Mutating a helical minibinder against MobD

The target is protein MobD from Acidithiobacillus ferrooxidans: MAKSIYLIGGSKGGVGKSLVTMATVDYLQERGESVLLIESDTSNPDVWKAYKESTETELINLDEADGWIQLVNLCDSKPDSVVVINAAARNNKGVSAYGETLNSTLAELKRKLVTLWVINRQRDSLELLKEYMDAIPNADVHVVRNGHFGEEKKFELYNGSKLRTAVEERGGQSVTFPDMADRVSDDIYSKRMSISVALKELPIGNRAELTRWRNEAKKVLEGVIHE

The starting binder has 65 residues: VEELRRRLAEALKRRMDALFREIDELQADDYRRRRGGRGSAATRRRIEELILEYQEALRALRAAQ

Computed backbone of the complex, before any changes:
């Protein structure tokens, strides 16, 4: 059985997608998985900046048909690596136009596509998710509320939406990701650190907060990552 | 052969550092423009080009070591 493909998506910059992607890579690597990181978000390549030298990475432009072809062929060539895709919100046109290339080949690849869709509390987060689900019907989709934007109950637009019902009726989960103290996340981004490097190199108080956040993130990811 | 490999590795590291600085600057500029509603496809394509160049240099560096 080939390893799963994880796509970390979100509606636009500022939804906190980078930390969810970093937590996903960290979770998989701590469990001993070989990870292939695919960067497609050139507007916010913070994940690439942190992982470029420690994790196998590829850049794939998902705005173009050729990018989707490259993605499928790359996944086929590396069945023993868990694939983690850092997707850009602008890729939604590419998903609608060319996403069937991946969608229709998942069975032949013998790989699951698991989407972690990161949302804030705004309506446009939901509209782009619907477009994604329509374009990629074979993806297992989970919604990730970013706790930076508030407690779970504050996500009223999503929590009460038909979209949430659709996600959960497909077998998806709606989860809430922990908020990291700004002092710690600012250090990680400004110093271009992976989570594992930050756990070794940040000041002791920052490492303690990072550990707390990491343990909470693991609990969330245990429910949606199955390797 | 060893001296040539060392000189190549040093040149590649310098190029990688320069590429990374340019990516940082372009990302910061693109972020400010997106907040103003003026994000640029050209800037994003330039960042893509620089990332690809970085990855090529990194592969070459690994082959030289």

The site on MobD centres on Trp48, which forms a nonpolar patch with Pro45 and Leu59. Around it lie the basic Lys49, Lys52, Arg90 and Arg192, the acidic Asp46 and Glu53, and a polar loop from Thr42 to Asn44. The binder's first helix brings Phe20, Ile23, Asp24 and Gln27 to this surface, and its second contributes a face running from Arg44 to Arg62.

Nothing here has been measured: the structures and all effects on binding are a model's predictions. Each design is made from the best design so far and compared with it.

1. Binding after F20D, R44W and I47E is predicted to be far worse than that of the starting binder. Originally, binder Phe20 rests against target Trp48, Lys49, Lys52 and Arg192, while binder Arg44 and Ile47 meet the polar loop. The mutant cannot be placed reliably, so its contacts are unknown. Putting carboxylates in two nonpolar interface positions is plausibly costly, since charged groups resist losing their water.

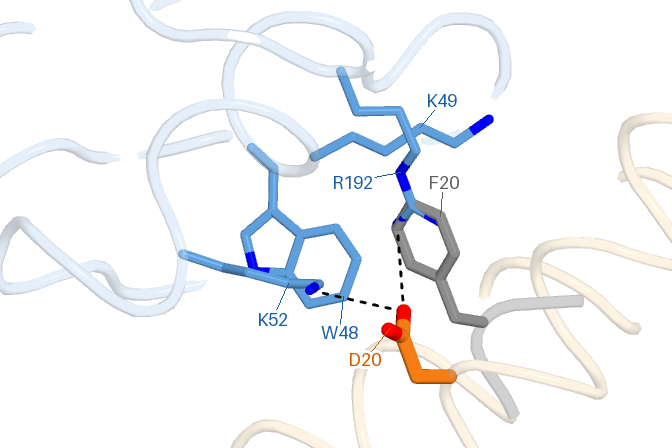
F20D is shown with the old side chain in gray, the new one in orange, and target Trp48, Lys49, Lys52 and Arg192 in blue. Each close-up shows one of several predicted models, with close polar atoms joined by dashes; the text goes by what most predictions agree on, which may be fewer bonds.

2. Under F20E, Q27D and E48R, modelled binding is far worse, and the starting binder stays. The mutations replace the ring at position 20, the glutamine that hydrogen-bonds to target Asn44 and Lys49, and a glutamate lying against target Thr42 and Leu59. No dependable complex emerges. Position 20 may need a nonpolar side chain despite its basic neighbours, whose long carbon stems also offer packing surface.

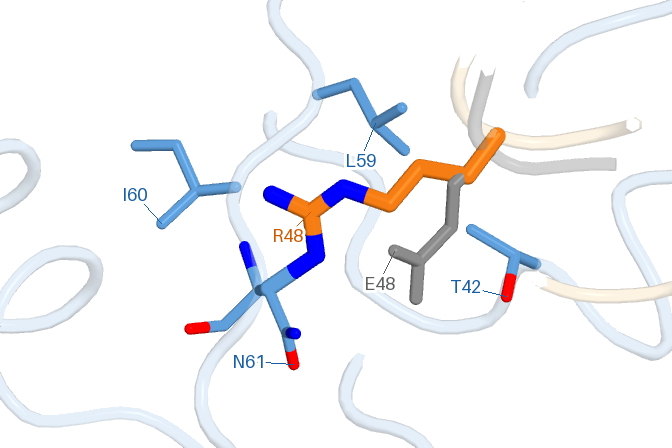
E48R is shown beside target Thr42, Leu59, Ile60 and Asn61.

3. Carrying F20L, Y31H and I47M, the binder is predicted to bind better, and all three mutations are kept. Binder Leu20 retains the contacts with target Trp48, Lys52 and Arg192, giving up Lys49. Binder Met47 reaches target Pro45 as well as Thr42, and His31 grazes target Asn44 where the tyrosine had no lasting contact. The flexible methionine may cover the loop more fully, though no mutation can be credited alone.

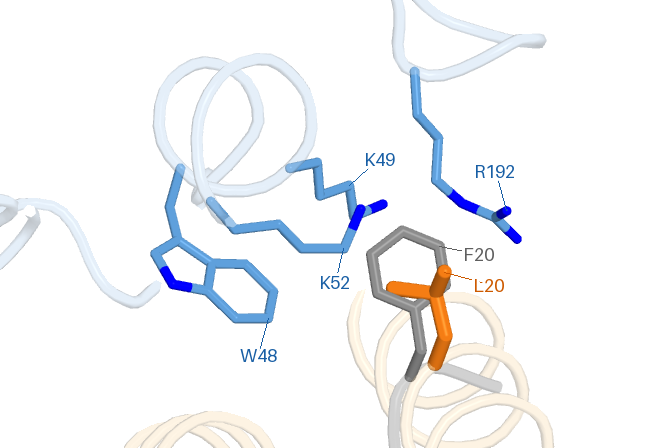
F20L is shown among target Trp48, Lys49, Lys52 and Arg192.

4. Where M16F, D24E and Q27D are made, predicted affinity drops steeply from that of design 3. In that design, binder Met16 only brushes target Glu53, Asp24 forms salt bridges with target Lys49 and Arg192, and Gln27 hydrogen-bonds to target Asp46 and Lys49. The new arrangement is uncertain, but aspartate at position 27 is shorter, lacks the amide's hydrogen-bond donor and could repel target Asp46.

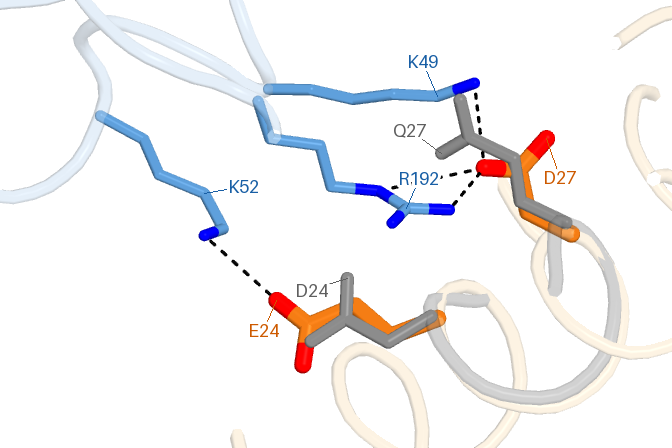
Q27D and D24E are shown with target Lys49, Lys52 and Arg192, the old binder laid onto the new pose.

5. My read on R34S, L52M and Q55F is a loss in predicted affinity relative to design 3. Binder Ser34 drops a faint contact with target Asn44, while Met52 sits against target Leu59 as the leucine did. Binder Phe55 touches target Trp48, Thr57 and Glu58 but cannot make the glutamine's hydrogen bond to the Thr57 backbone. The added packing may not repay that loss.

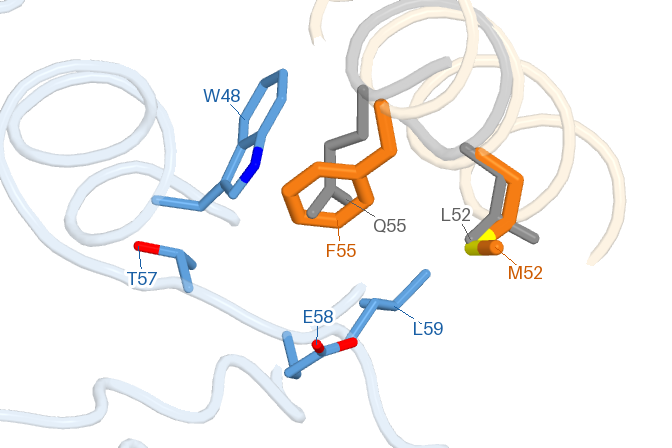
Q55F and L52M are shown with target Trp48, Thr57, Glu58 and Leu59.

6. With Q27F, M47S and Q55I introduced, computed affinity falls sharply, leaving design 3 in place. Binder Phe27 lies against target Ser43 and Pro45 without the hydrogen bonds to Asp46 and Lys49. Binder Ile55 trades the bond to target Thr57 for contact with Glu58. Binder Ser47 bonds to the backbone of target Thr42 but no longer reaches Pro45. A new salt bridge from binder Arg38 to target Asp41 apparently cannot compensate.

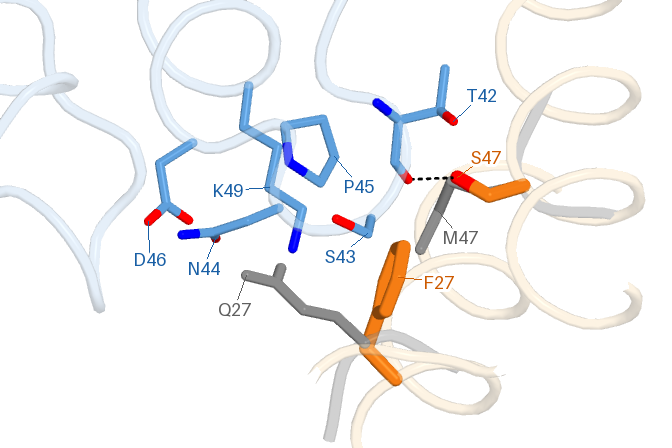
Q27F and M47S are shown with target Thr42 through Asp46 and Lys49.

7. Binding after A41E, E48R and E56A is predicted to be slightly better than that of design 3, and these second-helix mutations carry forward. Binder Arg48 keeps the glutamate's contacts with target Thr42 and Leu59 and extends to Asn61. Binder Glu41 comes just within reach of target Arg90, while position 56 stays off the interface. Longer reach or a weak charge attraction could explain the small gain.

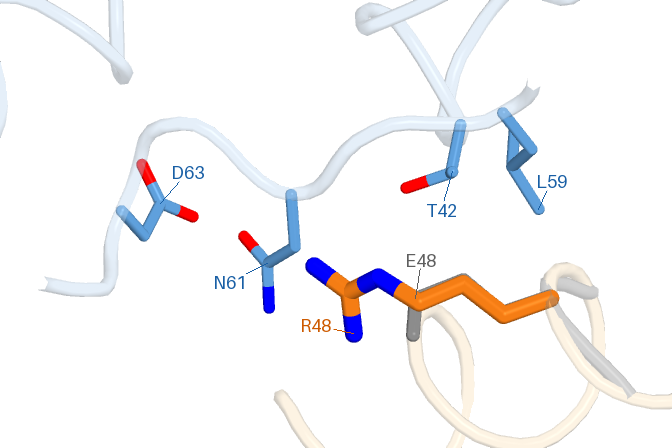
E48R is shown with target Thr42, Leu59, Asn61 and Asp63.

8. Under E2S, L4A, D30G and G36A, modelled binding is better than in design 7, making this the best design so far. None of the new residues, in the binder's opening loop and first helix, holds a contact with MobD, and the old Asp30 only skimmed target Ser43. The contacts do not explain the gain. Alanine favors helices more than glycine does, which might help at position 36, but position 30 acquires a glycine.

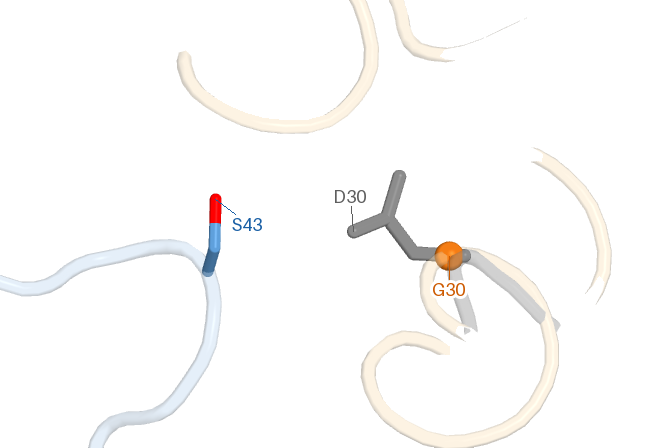
D30G is shown near target Ser43.

9. Carrying L12F, D24E and I51F, the binder is expected to bind far worse than design 8. Binder position 12 remains off the interface, and Glu24 preserves both salt bridges. Binder Phe51 keeps target Trp48 and Leu59 but exchanges Pro45 for Glu39. Meanwhile, binder Leu20 loses target Trp48, binder Met47 loses target Pro45, and binder Gln27 loses its bond to target Asp46. The larger ring may be pushing its neighbours out of place.

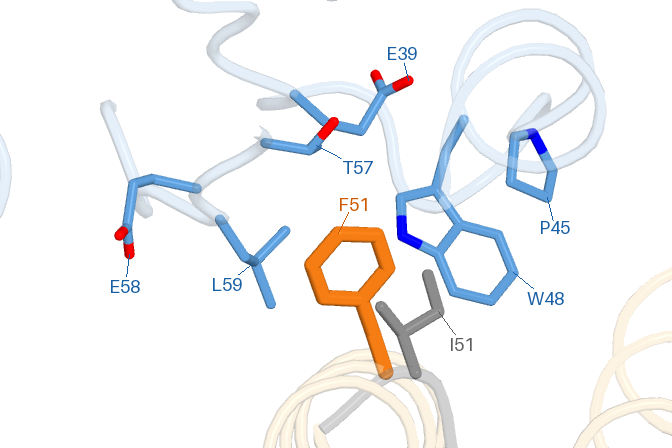
I51F is shown with target Glu39, Pro45, Trp48 and Thr57 through Leu59.

10. Where R44Q, M47T and R48M are made, predicted affinity falls below that of design 8. Binder Gln44 replaces a like-charge pairing with a hydrogen bond to target Arg90, and Met48 still meets target Leu59 and Asn61. However, binder Thr47, Gln27 and Ile51 all fail to reach target Pro45, and the bond to target Asp46 disappears. Uncovering the proline may outweigh any relief from repulsion.

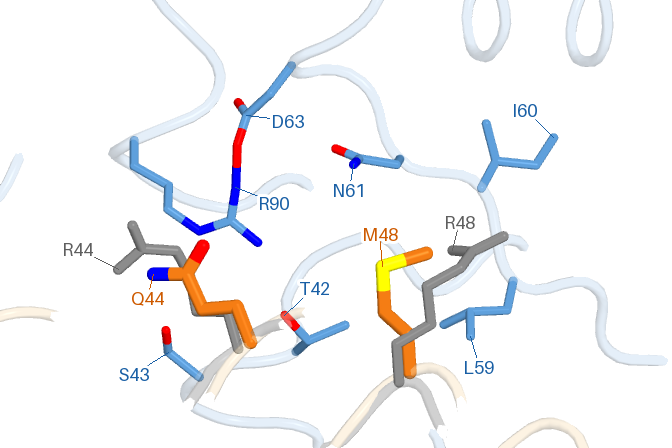
R48M and R44Q are shown with target residues including Thr42, Leu59, Asn61 and Arg90.

11. My read on L20Y, I23F and Q55M is a large loss in predicted affinity against design 8. Binder Tyr20 hydrogen-bonds to target Arg192, which loses its salt bridge to binder Asp24. Binder Phe23 meets target Pro45 and Lys49 where the isoleucine met Trp48, and binder Met55 touches that tryptophan without the hydrogen bond the glutamine makes to it in design 8. The two added rings seem to crowd the centre of the interface.

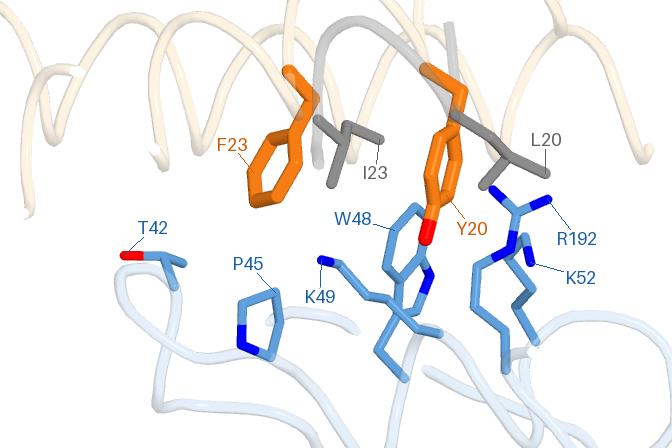
L20Y and I23F are shown with target Thr42, Pro45, Trp48, Lys49, Lys52 and Arg192.

12. With R44W, R48T and Q55V introduced, computed affinity falls far below that of design 8. Binder Trp44 leaves target Arg90 for Ser43. Binder Thr48 gives up target Leu59 and Asn61 for a glancing contact with Thr42, and binder Val55 scarcely reaches target Trp48, with no hydrogen bond. These short, branched side chains probably cannot span the gap, and they also suit helices less well.

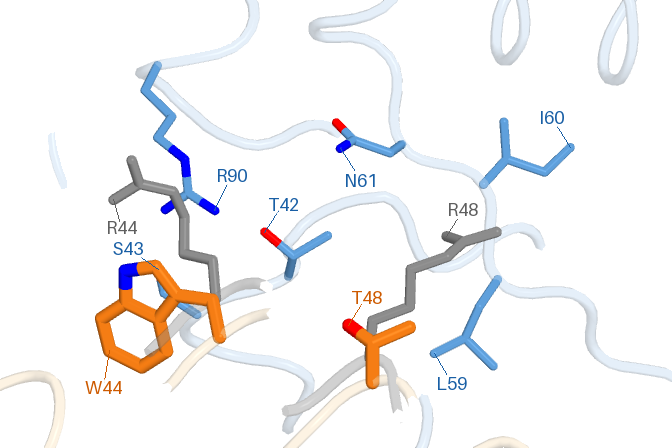
R44W and R48T are shown with target Thr42, Ser43, Leu59 through Asn61 and Arg90.

13. Binding after L20R, D24E, M47Q and I51F is predicted to be far worse than that of design 8. There, binder Leu20, Met47 and Ile51 together cover the nonpolar patch, with Asp24 making salt bridges alongside. The model finds no trustworthy placement for the mutant. Arginine at position 20 would bring positive charge toward target Lys52 and Arg192, one plausible problem among several.

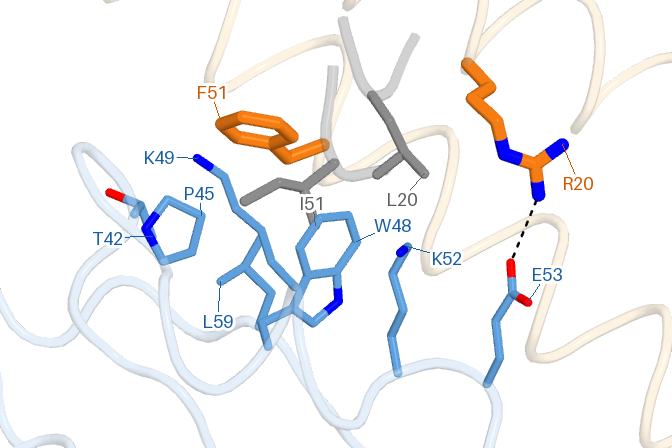
I51F and L20R are shown with target residues including Pro45, Trp48, Lys52 and Leu59.

14. Under D24Y, R44H and Q55Y, modelled binding is far worse than in design 8. Binder His44 gains hydrogen bonds to target Thr42 and Ser43, and Tyr55 keeps one to target Trp48. Binder Tyr24 still lies against target Lys49 and Arg192 but, being neutral, forms no salt bridges. That loss, along with binder Gln27 leaving target Pro45 and Asp46, probably outweighs the new bonds.

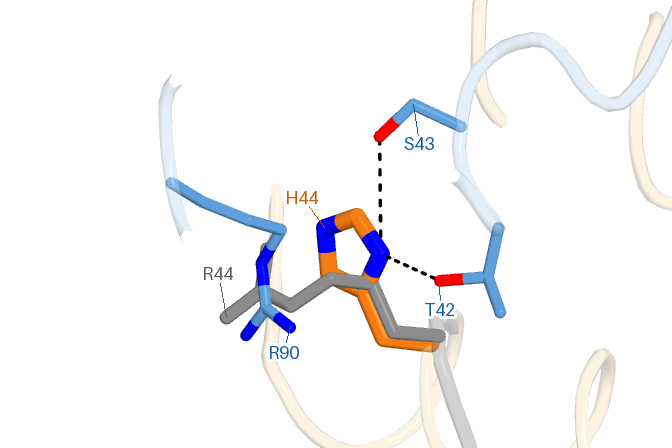
R44H is shown with target Thr42, Ser43 and Arg90.

15. Carrying A28D, M47L and I51F, the binder is expected to bind far worse than design 8. Beforehand, binder Ala28 has no stable target contact, while Met47 and Ile51 share target Pro45. The new complex is too uncertain to read. Every design with Phe51 fares much worse, which suggests limited room, although that mutation never appears alone.

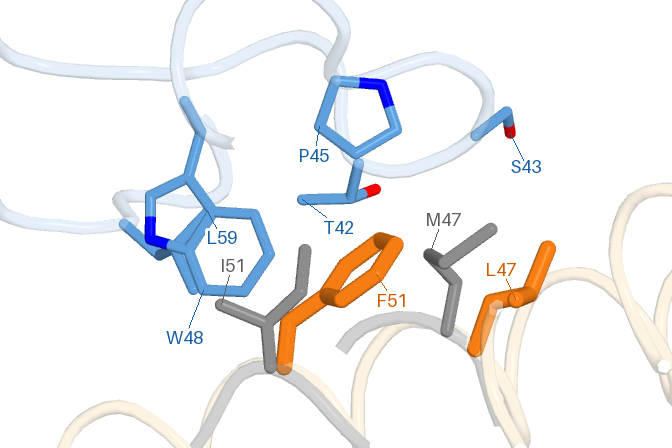
I51F and M47L are shown with target Thr42, Ser43, Pro45, Trp48 and Leu59.

The best design overall is design 8, which has a confidently modelled interface and is predicted to bind far better than the start. It combines E2S, L4A, F20L, D30G, Y31H, G36A, A41E, I47M, E48R and E56A.

Its sequence is: VSEARRRLAEALKRRMDALLREIDELQADGHRRRRAGRGSEATRRRMRELILEYQAALRALRAAQ

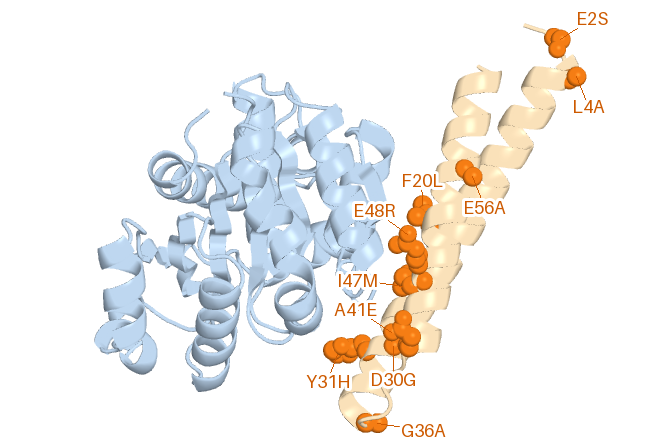
The final complex is shown with MobD in pale blue, the binder in pale orange, and side chains that differ from the start as orange spheres.

Because mutations always come in groups, the lessons for single positions are inferences. The predictions favor moderately sized nonpolar side chains over target Trp48, Pro45 and Leu59, supplied by binder Leu20, Ile23, Met47, Ile51 and Leu52. Binder Tyr54, Leu58 and Arg62 extend the interface toward target Glu53, but are never varied.

Around that core, the predictions favor polar groups of the right reach: binder Asp24 pairing with target Lys49 and Arg192, binder Gln27 bonding to target Asn44, Asp46 and Lys49, and binder Gln55 bonding to target Trp48 or Thr57. A long side chain such as arginine at binder position 48 reaches target Leu59 and Asn61, and binder Arg44 is tolerated beside target Arg90.

The predictions disfavor designs with a charge at binder position 20, new aromatic rings at 23 or 51, short polar residues at 47, or replacements for Asp24, Gln27 or Gln55. Above all, they favor keeping target Pro45 and Trp48 covered and the surrounding polar bonds intact over adding contacts at the rim.